The target, a bacterial thioredoxin family protein: MKVTIQYFEGCPHWRIADARLRSVLRDLSRNDVHVSLELIESPDHAARVGFHGSPTVLVDGRDPFATGAEPGGMTCRVYATEEGRQGAPTEAQLRTLFTDDKVRNPPN

The starting minibinder, 82 residues long: QIPEYRVRIEFEFKGKKQVVAVSVPADPDSARKLHLKIQKELIKVGAIDPNKLDSNDYLIWVEGDYVYIQINGKEWRSRIEQ

Co-folded model of the target and the binder:
Amino acid sequence: MKVTIQYFEGCPHWRIADARLRSVLRDLSRNDVHVSLELIESPDHAARVGFHGSPTVLVDGRDPFATGAEPGGMTCRVYATEEGRQGAPTEAQLRTLFTDDKVRNPPN
Amino acid sequence: QIPEYRVRIEFEFKGKKQVVAVSVPADPDSARKLHLKIQKELIKVGAIDPNKLDSNDYLIWVEGDYVYIQINGKEWRSRIEQ
Repeated sequence: MKVTIQYFEGCPHWRIADARLRSVLRDLSRNDVHVSLELIESPDHAARVGFHGSPTVLVDGRDPFATGAEPGGMTCRVYATEEGRQGAPTEAQLRTLFTDDKVRNPPN
Repeated sequence: QIPEYRVRIEFEFKGKKQVVAVSVPADPDSARKLHLKIQKELIKVGAIDPNKLDSNDYLIWVEGDYVYIQINGKEWRSRIEQ
């Protein structure tokens, strides 16, 4: 399993996402998950990869938080959470990616 | 004569009315440039701590014809004008 954090330099909230993700993986003993970073350097780069805003978390190349309405591009991504709008997914949101049926038994 | 996008955001910070006004060339990179210029202005007025840029205390994003900011859970927006 590979997880990629895509980010834009002007939105450093990827550091929050990275720290939260690593904490979740540690709590779940998921040493098998490889985490990498991808810097999105330009609008052309963002368009080529379909960048949904910074940070974006991809699990095996797919965005589990995508709703289809993301504005995308070289901008911050806003996550709706129980604690209000944040610049990164919460630990609870990230935890669902590795402990529910989506990871062990993907939907049809 | 290159067209410009202009943004003027009025917001409240620490009980004071604040204004951020920036402009950028109207080109495919304008969203990135607006974001970076607004971030610099928010640092200047003290709304962003330059030593804690990865703080959850602020957000800046562009969506449609608007730039949004969130400071300490409060949100403002301004239309991008030419």

The target's site combined helical residues, including P12, H13, R15 and I16, with loop residues such as F8, G10, M74 to V78 and R85 to G87. The binder met it mainly through helix 1, strand 3 and the loop leading into that strand. All structures and binding effects here were computed, and none has been tested experimentally. Mutations always refer to the binder, and each mutant was compared with the working design, the best so far.

H35D/Q39Y changed helix 1, where H35 lay against target F8 and G10 and hydrogen-bonded to the G10 backbone, while Q39 grazed G10 and P12. Swapping in this pair was predicted to weaken binding. D35 hydrogen-bonded to target T75 and the C76 backbone instead, and Y39 met P12. These gains may not have repaid the lost histidine contacts.

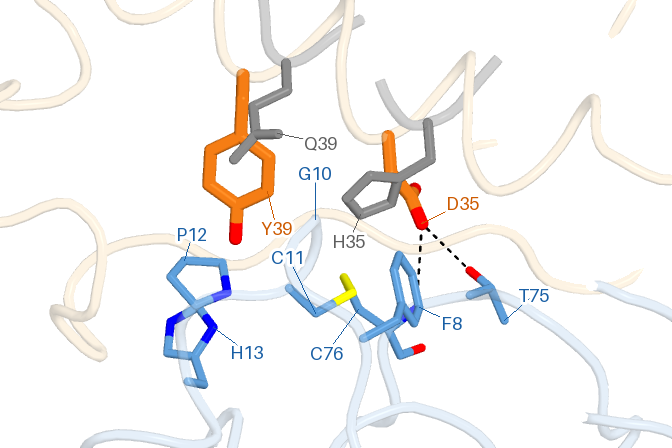
H35D/Q39Y near target F8, G10, P12, T75 and C76, with old side chains gray, new ones orange and target residues blue. Throughout, dashed lines are the polar contacts of just the one model drawn; only those that persist from model to model count as bonds in the text.

Q39R/D57N replaced the same glutamine and a loop aspartate with no lasting target contact. The predicted binding call was a gain, and this became the working design. R39 rested on target G10 and hydrogen-bonded to the E9 and G10 backbone, while N57 stayed unengaged. Binder H35 and I60 gained hydrogen bonds to target T75, as V62 lost one. Arginine's reach plausibly helped, though neither mutation was tested alone.

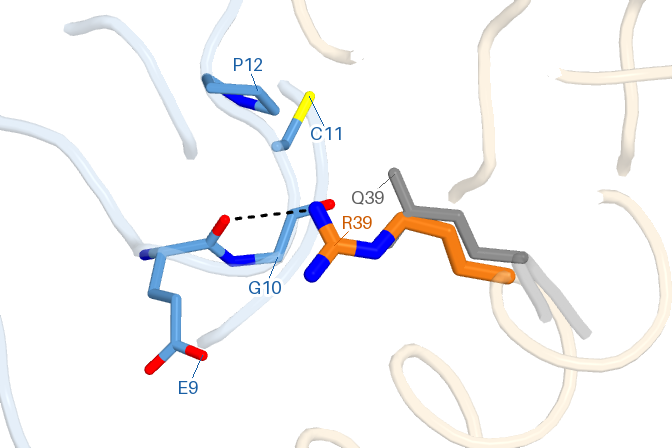
Q39R beside target E9, G10 and P12.

R39L/N56D removed that arginine and a loop asparagine touching target I16. Against the working design, predicted binding was about equivalent, so neither mutation was kept. L39 still covered target G10, and D56 only brushed H13 and I16. The arginine's hydrogen bonds therefore seemed dispensable here.

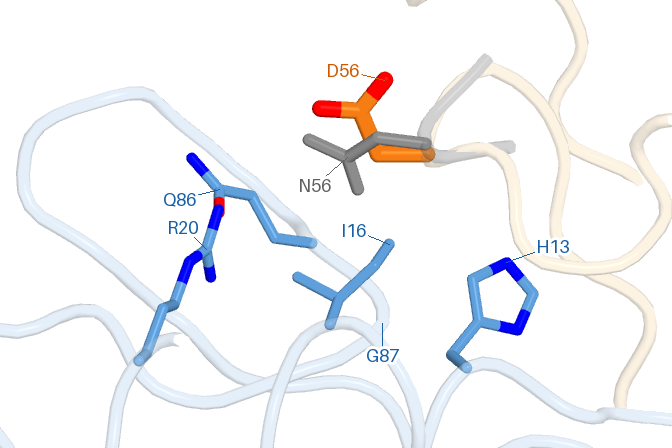
N56D near target H13, I16 and Q86.

R32S/R39L combined the same leucine with a change at helix 1's R32, which lay against target F8 and M74. The predicted advantage went to the working design, by a wide margin. S32 still touched both residues, but L39 hardly reached target G10, and binder H35 and I60 lost their bonds to T75. Since R39L had been tolerated before, suspicion fell on serine, which offers far less packing surface than arginine.

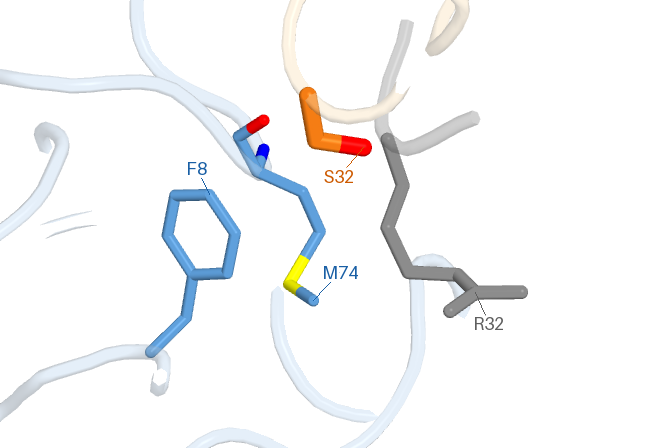
R32S beside target F8 and M74.

L59N/W61I altered strand 3, where L59 contacted target H13, C76, Q86 and G87, and W61 covered C76 and V78. This mutant was expected to bind much worse. No reliable bound arrangement emerged, leaving no contacts to read. Making one side chain polar and shrinking the other probably stripped away hydrophobic packing.

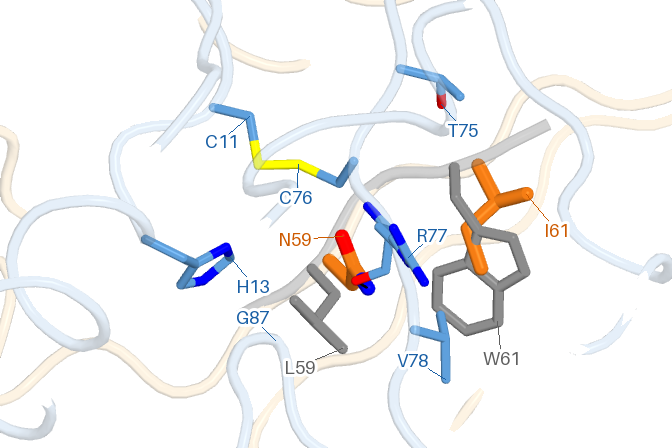
L59N/W61I near target H13, C76 and V78.

L59E/I60V changed that leucine and its neighbor I60, whose backbone hydrogen-bonded to target T75 and C76. Swapping in these residues left a far weaker predicted binder, with no dependable placement on the target. Burying glutamate's charge where leucine had sat was a likely cost.

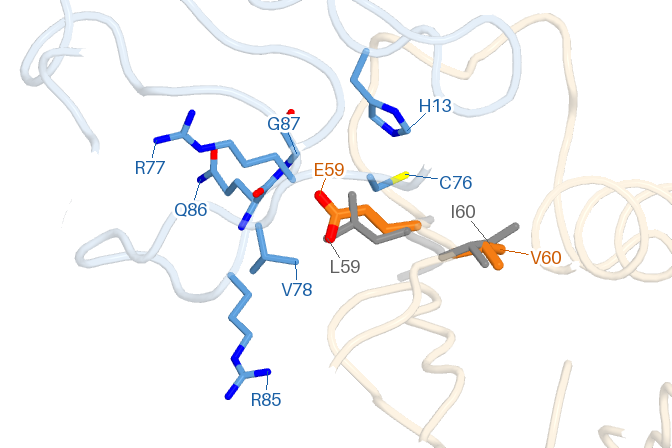
L59E/I60V, overlaid on the earlier design's pose, near target H13, C76 and Q86.

L53W/L59S replaced L59 along with loop residue L53, which skimmed target P12. The computed binding call was a large loss, and the complex was too uncertain to interpret. Serine may have left the leucine's space unfilled, although the bulky tryptophan could also have interfered.

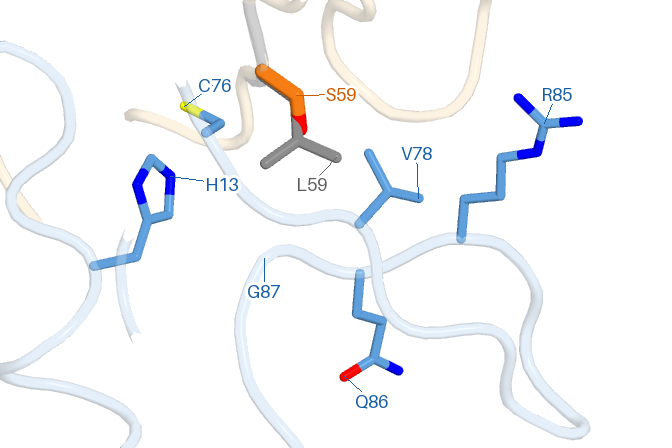
L59S, overlaid on the earlier design's pose, near target H13, C76 and Q86.

N56T/V62H changed N56, against target I16, and strand 3's V62, which lightly touched P71 and T75. Modeled binding was roughly equal to the working design's, which stayed in place. T56 retained the I16 contact and H62 remained peripheral, suggesting some freedom at both positions.

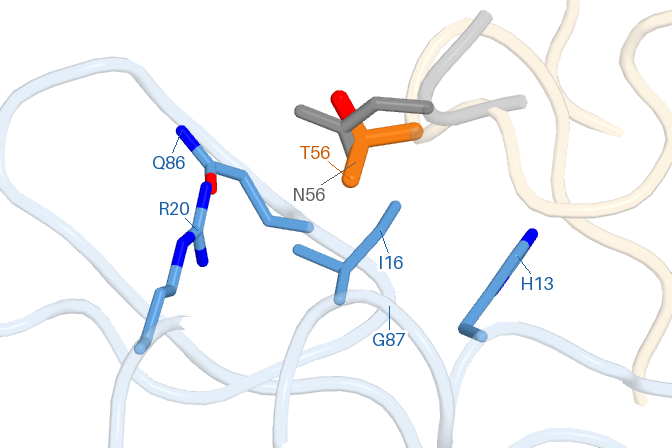
N56T near target H13, I16 and Q86.

L59V/I60V shortened both the leucine contacting target H13, C76, Q86 and G87 and the isoleucine bonded to T75 and C76. The working design held a large predicted advantage. V59 reached only target G87, V60 lost the backbone bonds, and binder H35 slipped off F8 and G10. Hydrophobic character was apparently insufficient without length.

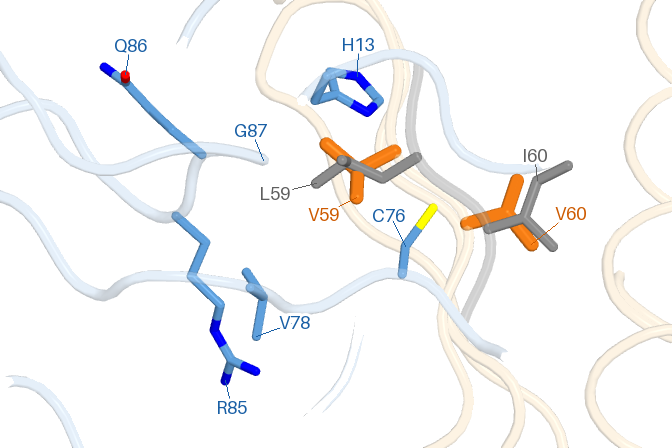
L59V/I60V near target H13, C76 and G87.

N56D/L59A revisited the asparagine on target I16 and the leucine between H13 and C76. Binding was predicted to be much poorer, and no convincing complex formed in the model. N56D had been tolerated earlier, which pointed toward alanine's small size as the likelier problem.

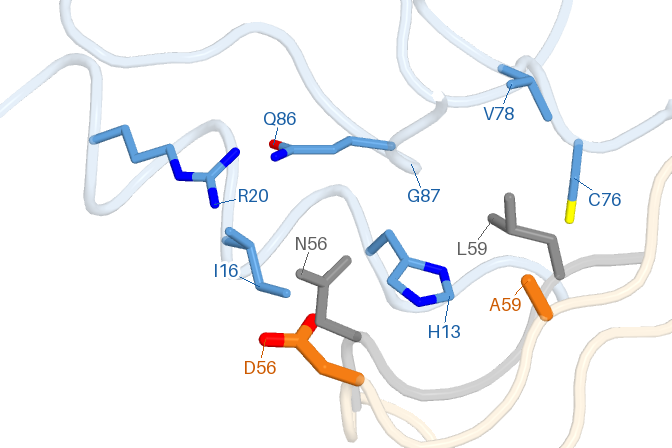
N56D/L59A near target H13, I16, C76 and Q86.

H35F/L59H replaced L59 together with H35, which hydrogen-bonded to target G10 and T75 and touched F8. Swapping in these rings sharply reduced predicted binding, and the binder's position became uncertain. Phenylalanine cannot make histidine's side-chain hydrogen bonds, and a polar ring may have fitted poorly at 59. Either could have been responsible.

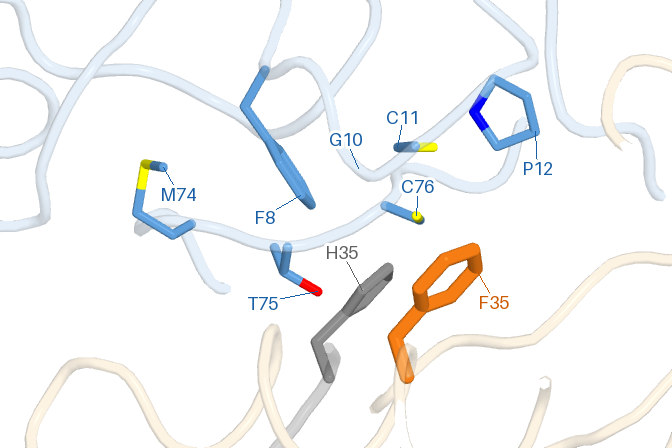
H35F near target F8, G10 and T75.

R32K/E75F changed R32, on target F8 and M74, and strand 5's E75, which formed a salt bridge with target R85. The predicted call was a heavy loss, without a trustworthy bound structure. Lysine keeps the charge but lacks arginine's flat end, which may matter beside F8, though the phenylalanine's share remained unknown.

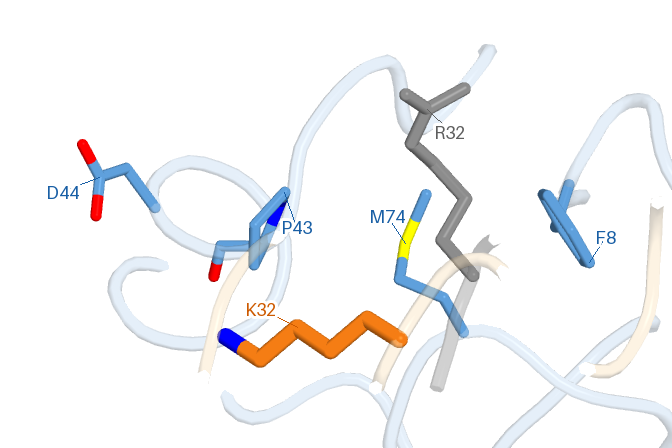
R32K, overlaid on the earlier design's pose, near target F8 and M74.

L36F/L59M changed helix 1's L36, which touched target F8, and L59, with its contacts to H13, C76, Q86 and G87. Relative to the working design, computed binding was weaker. F36 added target G10, but M59 kept only H13 and Q86, and binder R39 lost its hold on G10. Methionine perhaps imitated leucine only partly, or phenylalanine crowded its helical neighbors.

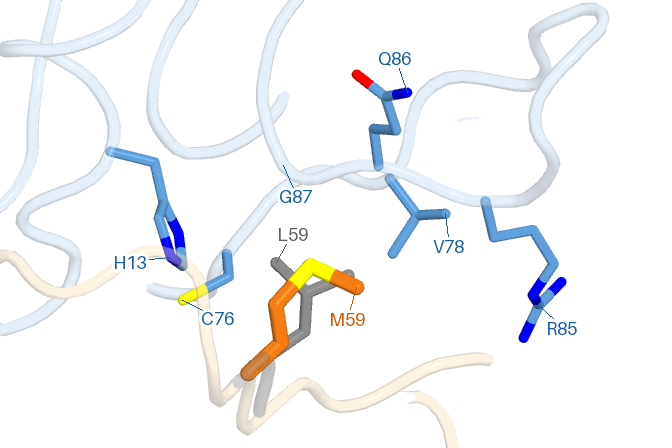
L59M near target H13, C76 and Q86.

R39L/W61Y replaced the arginine at target G10 and the tryptophan over C76 and V78. The prediction strongly favored the working design. Y61 kept target V78 and hydrogen-bonded to R85 but no longer covered C76, while L39 scarcely met G10 and binder Q70 lost its bond to the R85 backbone. Given the earlier tolerance of R39L, the smaller, more polar ring at 61 was the likelier cause.

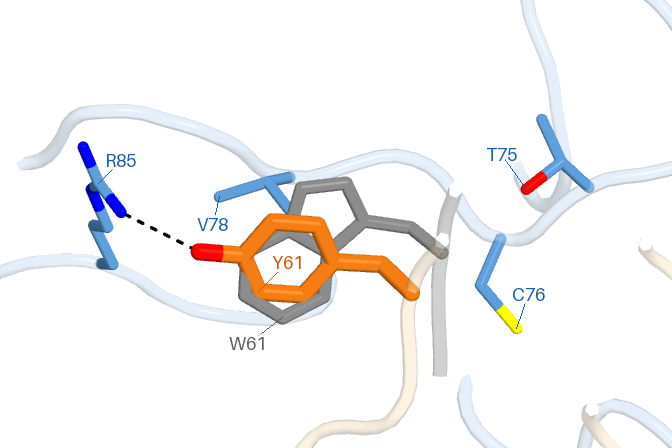
W61Y near target C76, V78 and R85.

L53I/E75L changed the leucine skimming target P12 and the glutamate paired with R85. This mutant was expected to bind better, and it became the working design. I53 settled against target R15, while L75 gave up the salt bridge and only grazed R85. Binder L59 gained target V78 and R85 but left G87, and binder D54 left P12 and R15. Improved packing may have outweighed the lost charge pair, but the two mutations could not be credited separately.

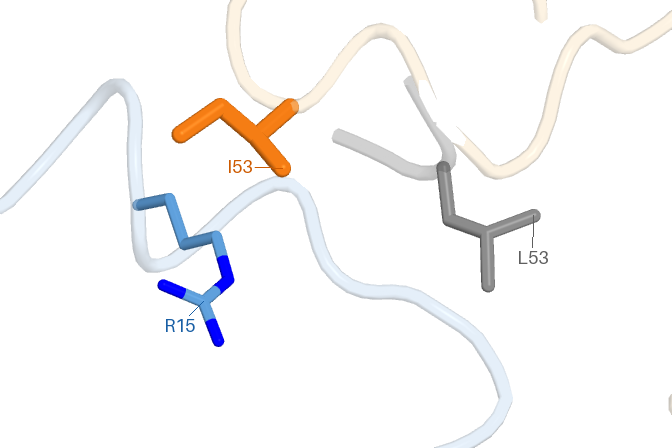
L53I beside target R15, with the old binder overlaid on the new pose.

D54L/L75E replaced a loop aspartate that now just brushed target I16 and reversed the change at binder position 75, near R85. Swapping in this pair made the predicted binding far weaker. L54 touched target R15 and I16 and the salt bridge returned, yet binder R39, N56 and Q70 lost contacts with target G10, I16 and R85, respectively. The new contacts did not explain the drop, though those losses suggested a shifted fit.

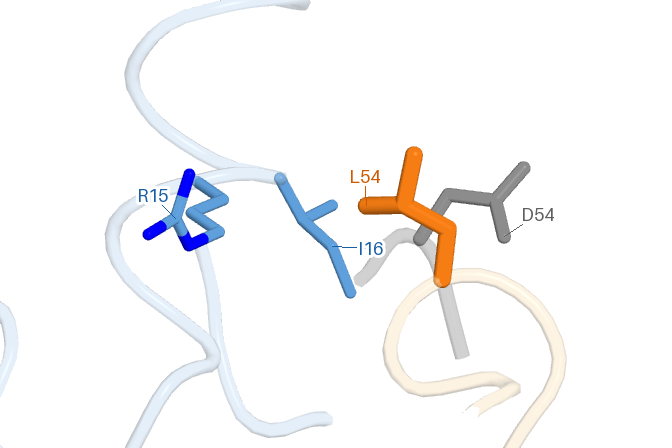
D54L beside target R15 and I16.

The best design overall carried Q39R/L53I/D57N/E75L and was predicted to bind far better than the starting minibinder, with a confidently modeled interface.

Its sequence: QIPEYRVRIEFEFKGKKQVVAVSVPADPDSARKLHLKIRKELIKVGAIDPNKIDSNNYLIWVEGDYVYIQINGKLWRSRIEQ

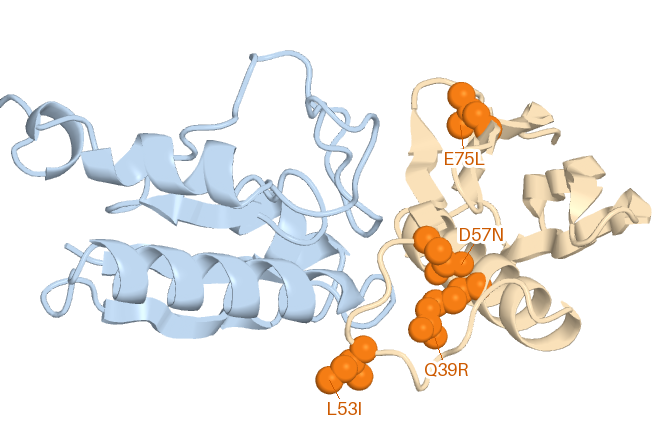
The final complex, with the target pale blue, the binder pale orange and side chains that differ from the start as orange spheres.

For this target, the predictions favored a hydrophobic center on binder strand 3: leucine at 59 against target C76, V78, R85 and Q86, and tryptophan at 61 against V78, with I60 between them bonding through its backbone to T75 and C76. Every mutant that replaced L59 fared worse, although each carried a second mutation. On helix 1, they favored arginine at 32 against target F8 and M74, and histidine at 35, which both packed and hydrogen-bonded around G10 and T75.

The edges appeared more flexible. The preferred design had arginine at binder position 39, isoleucine at 53, asparagine at 57 and leucine at 75, while 56 and 62 tolerated the substitutions in the evenly matched mutants. The predictions argued against small, polar or charged residues at 59, smaller side chains at 32 or 61, and giving up central packing for an extra hydrogen bond. A salt bridge to target R85 was not needed for the best predicted binding.